Student: The target is a phage tail assembly chaperone from Veillonella magna. The site mixes greasy methionines, leucines and a phenylalanine with acidic and basic side chains, spread over helices and loops. How can a nanobody cover the oily parts and still satisfy the polar ones?

Target: MAVNVQDLISKKESIEAKKKQTYDFDTSIGTVTATMPSLSFMAEMSTMDDTSEAEQFLVLSMITEPNLKDKELQQAYECVEPIDIVRKLFLPGEIGELTKAILRTAGFGKGIEAKLHDELKN

Starting nanobody: QVQLVESGGGLVQPGGSLRLSCAASGFPLLIFDLYWVRQAPGKGPEWLSHMKASSTEAKYTDSVKGRFTISRDNAKNTLYLQMNSLKPDDTAVYYCVALFKLLPDVEYWGQGTQVTVSS

Predicted complex (target, then binder):
């Protein structure tokens, strides 16, 4: 269904709320809750050359529950840096898959197909 | 959403020059690995040039090295391809392509701009 300006104006609060939504992801350690990355976060992440490091940074930064930066958790897993917790909690292949799931939820990788605008409809 | 729009194509004589532009909207270009790709009639796509996310370093295939220069203007969110010493074999539709390294199976493509090199 085509979108018009008045629809968008009336949906302003719902559109803004959707961008702040958190999402649950089932992982080997249980269900975790994450938020969607902002454009400023994506720009910061683009400066990282190491893909594995970028994935771990995204996972650490986007998960809001459980609190992966909790001091007691970090100490229990003997983390030297906060990001260490990601490799210590998650299976090696899972970090990449969780990264992809979060990015796809944020709209990355969803194709937008062009369709010829039908001026001869009827 | 990411939208890429190429421009600057046209008809040019052998030995001539053209500058292609790819204007991006939706996201900063610097977050993507960026490519120029061309497709000549009856041939498969040829990936000509590459600029990694946030980098100014460029790489080129041998067929265009020394003649083509890729560059990015972050302030204008625009990618460029300067094409010099054009040959009839350079005739093709030229596309800009943006890839996000954390989702490597996702490619954003422009609609292309025609470059024709003919006397």
């Amino acid at each position: 269904m085509a979108v018009n300006v008045q629809d968008l104006i009336s949906k302003k609060e719902s559109i803004e709320a959707k961008k702040k939504q958190t999402y649950d992801f089932d992982t080997s350690i249980g269900t975790v809750t994450a938020t969607m990355p902002s454009l400023s976060f994506m720009a910061e992440m683009s400066t990282m050359d190491d893909t594995s490091e970028a994935e771990q940074f995204l996972v650490l930064s986007m998960i809001t529950e459980p609190n992966l930066k909790d001091k007691e958790l970090q100490q229990a897993y003997e983390c030297v840096e906060p990001i260490d917790i990601v490799r210590k909690l998650f299976l090696p292949g899972e970090i990449g898959e969780l990264t992809k799931a979060i990015l796809r939820t944020a709209g990355f990788g969803k194709g937008i197909e062009a369709k010829l605008h039908d001026e001869l409809k009827n | 959403q990411v939208q890429l729009v190429e421009s600057g194509g046209g008809l040019v004589q052998p030995g001539g020059s053209l500058r292609l532009s790819c204007a991006a909207s939706g996201f900063p270009l610097l977050i993507f690995d960026l490519y120029w790709v061309r497709q000549a009639p009856g041939k498969g796509p040829e990936w000509l040039s590459h600029m990694k996310a946030s980098s100014t370093e460029a790489k080129y295939t041998d067929s265009v090295k020394g003649r083509f220069t890729i560059s990015r203007d972050n302030a204008k969110n625009t990618l460029y391809l300067q094409m010099n010493s054009l040959k009839p074999d350079d005739t093709a539709v030229y596309y800009c392509v943006a890839l996000f390294k954390l989702l490597p199976d996702v490619e954003y493509w422009g609609q292309g701009t025609q470059v024709t090199v003919s006397s």

Tutor: We can follow that through the mutants, comparing each with the reference, the best design so far. All structures and binding effects here are computed predictions, with no experimental measurements behind them. Numbering runs sequentially along each chain, without an antibody scheme, and edits are always in the binder.

Student: The start has no reliable pose, so its residues have no known partners. What do K101→L, L103→W and Y108→R in CDR3 do to the interaction?

Tutor: They are predicted to loosen it. This mutant has no dependable pose either, so contacts cannot say why.

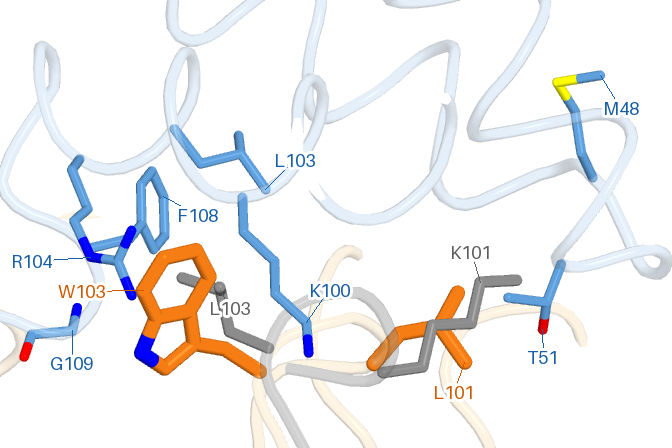
The K101→L and L103→W edits with target residues including T51, R104 and F108, showing old side chains in gray, new ones in orange and the target's residues in blue. These views use one predicted model apiece and draw its polar contacts as dashes; a bond that most other predictions lack is treated as absent in the text.

Student: Would A53→L, in CDR2 and also without known partners, outcompete the reference?

Tutor: No, it would plausibly lose, according to the prediction. The pose is still uncertain, which leaves the loss unexplained.

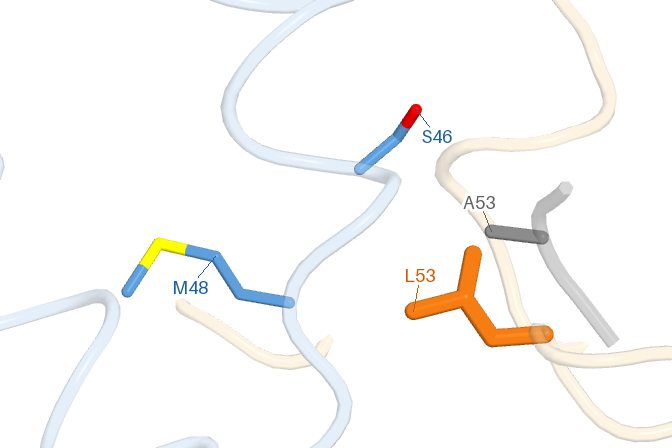
The A53→L edit with target S46 and M48.

Student: Does L102→W in CDR3, again with no contacts to go on, improve binding?

Tutor: Yes, predicted binding goes up greatly, and this becomes the reference. A pose emerges with W102 against the target's M42, M45, T51, A54, E55 and L103. The broad indole ring probably fills a largely hydrophobic patch that leucine cannot span, anchoring the loop.

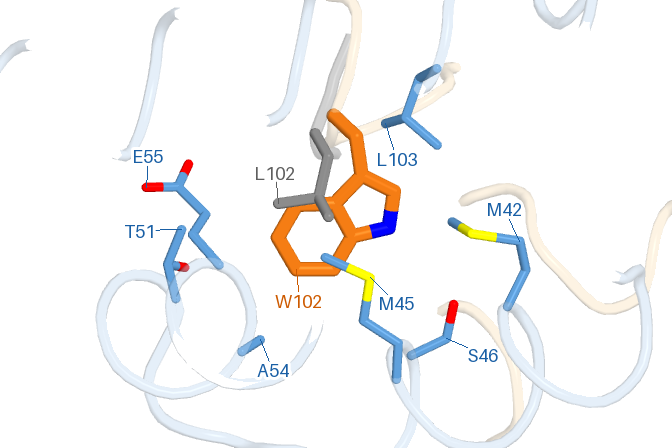
The L102→W edit with target M42, M45, T51, A54, E55 and L103.

Student: P28 in CDR1 rests on the target's L39. Tell me what P28→S does to the interaction.

Tutor: Nothing notable; the modelled interaction holds, and the reference stays. Serine lies against the same leucine, so this contact seems not to need proline's ring.

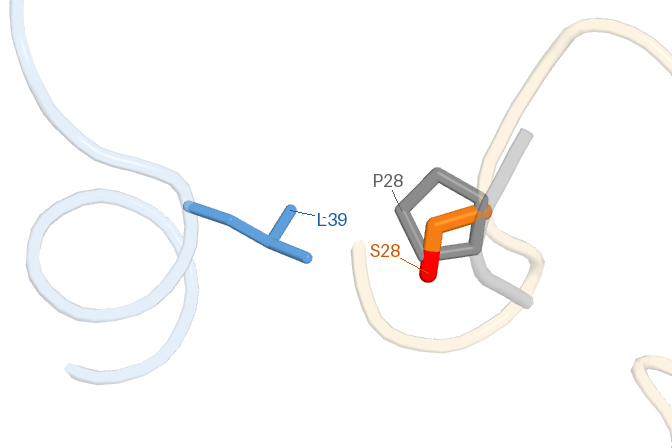
The P28→S edit with target L39.

Student: In CDR3, P104 grazes the target's K100, while V106 sits against the target's G109 and Y108 just brushes it. Would a mutant with P104→M, V106→E and Y108→H outcompete the reference?

Tutor: No, it is expected to lose badly, and the pose becomes unreliable. Removing proline may relax the loop, or glutamate may bring charge to a close nonpolar contact, but the edits cannot be judged separately.

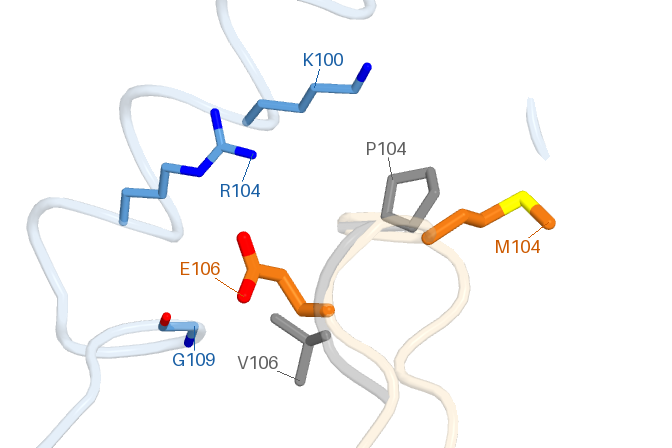
The P104→M and V106→E edits with target K100, R104 and G109.

Student: Take I31→W, S54→H and L103→Y. I31 in CDR1 contacts target M42, A43 and F108. S54 in CDR2 hydrogen-bonds to the backbone of target A43 and touches target S46. The binder's L103 in CDR3 meets target K100, L103, R104 and F108. Does binding improve?

Tutor: No, predicted binding is far worse, with no trustworthy pose. Each edit puts a larger ring into an existing contact, so crowding is plausible, though we cannot tell where.

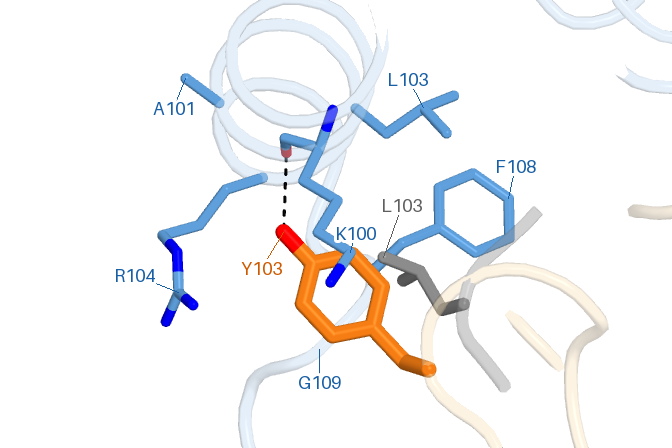
The L103→Y edit with target K100, L103, R104 and F108.

Student: What does S54→E do alone, replacing the serine that bonds to target A43 and touches target S46?

Tutor: It loosens the predicted interaction severely, and again no clear pose remains. Glutamate is longer, charged and unable to donate a hydrogen bond, so it probably fits poorly so close to the target's helix.

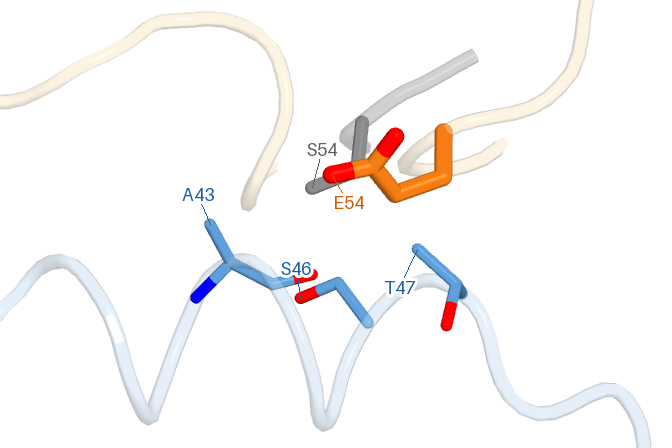
The S54→E edit with target A43, S46 and T47.

Student: K101 in CDR3 lies against the target's T51 and hydrogen-bonds to it. Would K101→R outcompete the reference?

Tutor: Yes, the prediction is that it would, and it becomes the reference, keeping W102. Arginine retains the bond to target T51 and adds hydrogen bonds to the backbone of target M48 and D49. Its flat guanidinium group can donate in several directions, which likely suits that loop's carbonyls. The gain comes even though W102 loses contact with target E55, and V106 with target G109.

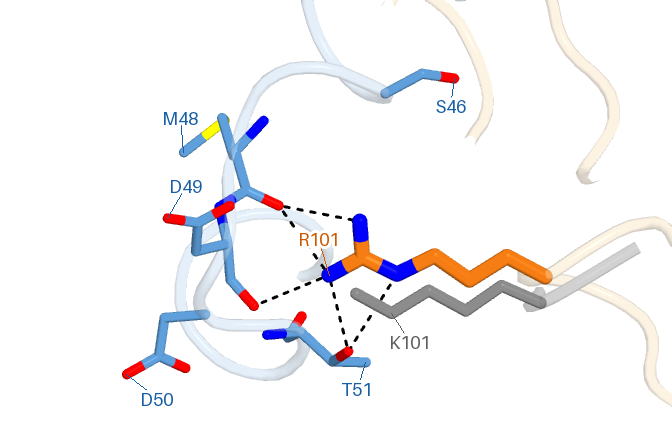
The K101→R edit with target M48, D49 and T51.

Student: K52 in CDR2 has no steady partner. Does K52→R make the binder bind better?

Tutor: No, computed binding stays about the same, so the reference keeps lysine. Arginine does form a salt bridge with the target's D49. Perhaps that pairing only repays the cost of taking both charges out of water.

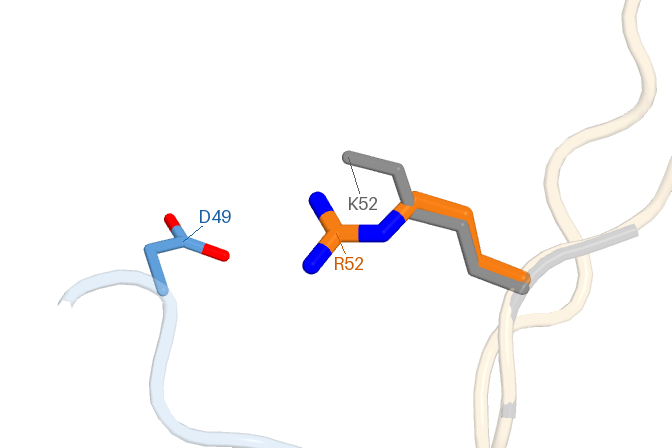
The K52→R edit with target D49.

Student: S54 still bonds to the backbone of target A43. What does S54→Y do to the interaction?

Tutor: It loosens it in the model. Tyrosine lies against target M42, A43 and S46, and V106 regains target G109, but the hydrogen bond goes. P28 also leaves target L39, and I31 leaves target M42 and A43. The ring appears to win its contacts by displacing CDR1.

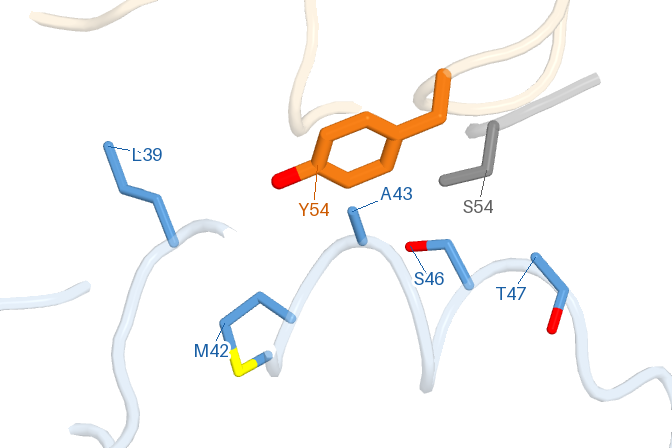
The S54→Y edit with target L39, M42, A43 and S46.

Student: Would S54→R, replacing that same hydrogen-bonded serine, outcompete the reference?

Tutor: No, it is predicted to lose by a wide margin. Arginine lies along target S46 and T47 without the bond to A43. The binder's F27 picks up target L39 and F108, while W102 gains target E55 but loses M42. That suggests a long side chain here shifts the whole binder.

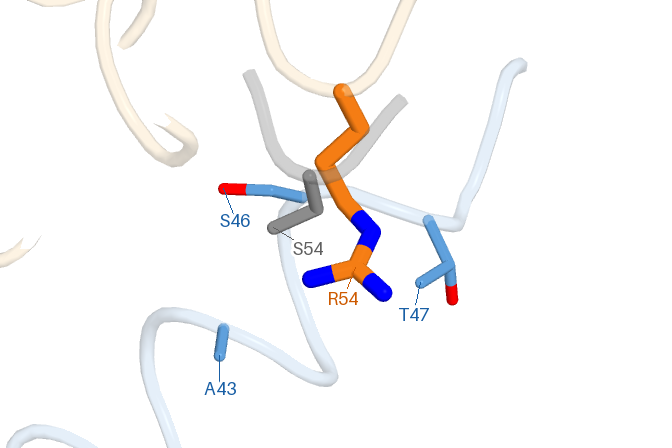
The S54→R edit with target A43, S46 and T47.

Student: And does S54→T, at that same contact with target A43, improve binding?

Tutor: No, it is expected to bind worse. Threonine touches target T47 and lacks the bond to A43, although V106 regains target G109. Even an added methyl branch may be awkward here, since the hydroxyl is still available.

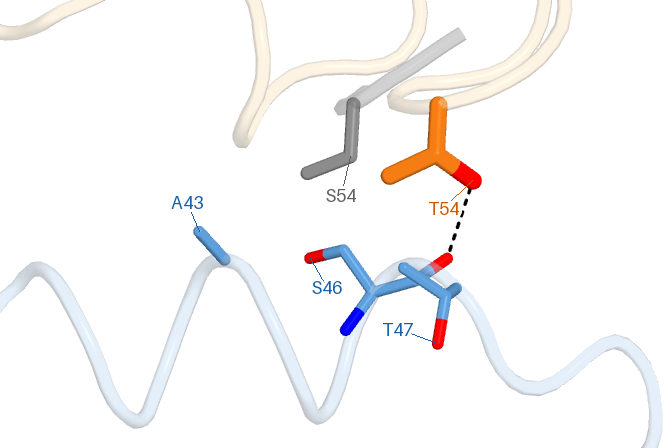
The S54→T edit with target A43, S46 and T47.

Student: The binder's F100 in CDR3 sits against target M42 and F108. Tell me what F100→H does.

Tutor: It greatly loosens the modelled interaction. Histidine keeps target F108 but loses M42. W102 also slips off target M42 while gaining E55, and S54 loses its bond to target A43. A smaller, polar ring probably fails to support this hydrophobic cluster.

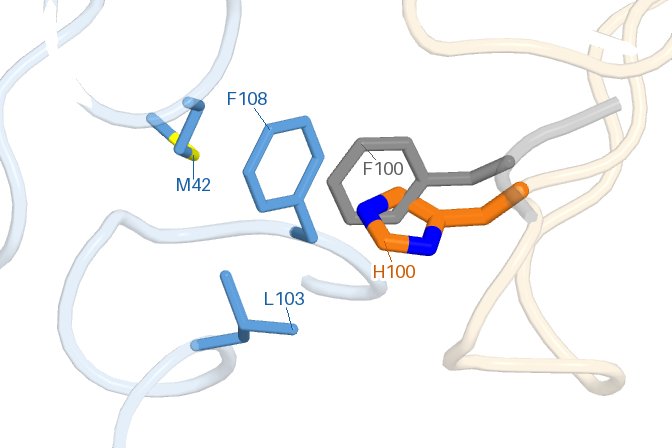
The F100→H edit with target M42, L103 and F108.

Student: P28 touches target L39, R101 bonds to target M48, D49 and T51, and W102 covers target M42, M45, T51, A54 and L103. Would P28→L, R101→N and W102→F together outcompete the reference?

Tutor: No, the prediction puts them far behind, without a reliable pose. Asparagine has less reach than arginine and phenylalanine less surface than tryptophan, so both anchors may suffer, but no single edit can be blamed.

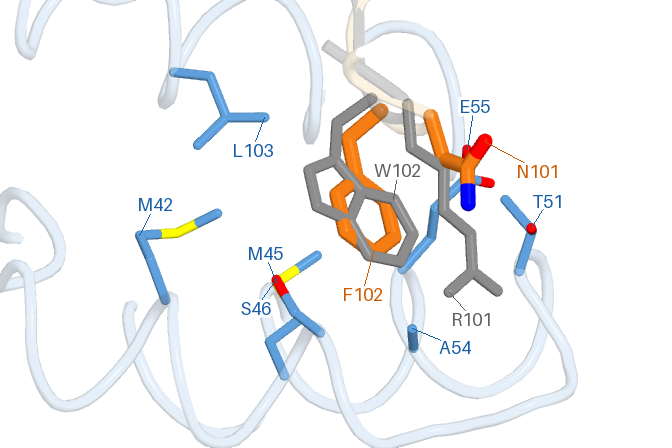
The R101→N and W102→F edits with target M42, M45, T51, A54 and L103.

Student: What about P28→Q, R101→P and Y108→N? P28 and R101 have the partners just described, and Y108 skims target G109. Is binding better?

Tutor: No, computed binding is much worse. Q28 still touches target L39, but neither P101 nor N108 has a steady partner. S54 trades its bond to target A43 for a backbone-to-backbone bond with target S46. Losing arginine's hydrogen bonds is a likely cause, though that edit is not isolated.

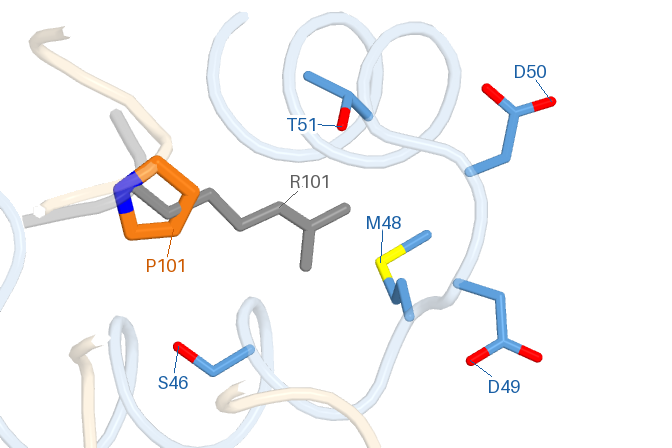
The R101→P edit with target M48, D49 and T51.

Student: G26 in CDR1 and S55 in CDR2 have no steady partners, and S54 bonds to target A43. What do G26→S, S54→A and S55→T do to the interaction?

Tutor: They are predicted to tighten it, and this becomes the reference. The binder's A54 nestles against target A43, while S26 grazes target I112 and T55 grazes target T47. Elsewhere, K52 forms a salt bridge with target D49, W102 hydrogen-bonds to target S46, and V106 regains target G109. The edits share the credit, but serine's hydrogen bond is evidently dispensable in this setting. Small size at position 54 is the explanation that fits every variant tried there.

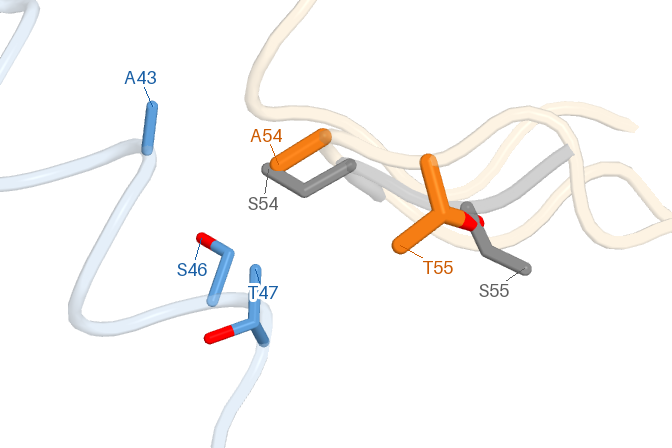
The S54→A and S55→T edits with target A43, S46 and T47.

Student: Which design is best overall?

Tutor: That last one, carrying G26→S, S54→A, S55→T, K101→R and L102→W. It is predicted to bind far better than the start, with moderate confidence in the interface.

Final nanobody: QVQLVESGGGLVQPGGSLRLSCAASSFPLLIFDLYWVRQAPGKGPEWLSHMKAATTEAKYTDSVKGRFTISRDNAKNTLYLQMNSLKPDDTAVYYCVALFRWLPDVEYWGQGTQVTVSS

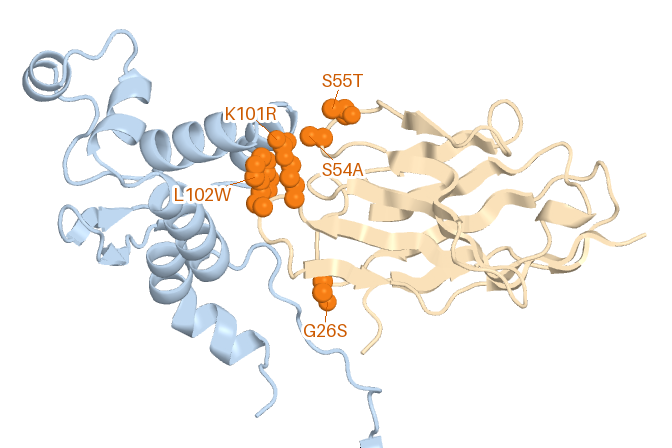
The whole final complex, with the target in pale blue, the binder in pale orange and side chains that differ from the start as orange spheres.

Student: So what does this target want from a binder?

Tutor: The predictions favor a hydrophobic core with hydrogen bonds beside it. Binder position 102 suits tryptophan, spread over target M42, M45 and L103. Position 100 prefers phenylalanine to histidine beside target F108, and position 101 suits arginine, which reaches the backbone of target M48 and D49. Position 54 does best with a small side chain next to target A43.

The binder's I31 and L103 add nonpolar contact around target F108, though neither is tested alone. Around the edge, K52 pairs with target D49, D105 pairs with target R104, V106 rests on target G109, and framework Q1 and Q3 meet target E113 and I112, respectively. Serine at 28 and arginine at 52 are tolerated without gain.

The predictions argue against bulk, branching or charge at 54, a polar ring at 100, and combinations that shorten the side chains at 101 and 102. A new contact is not necessarily a gain, especially when it displaces its neighbours.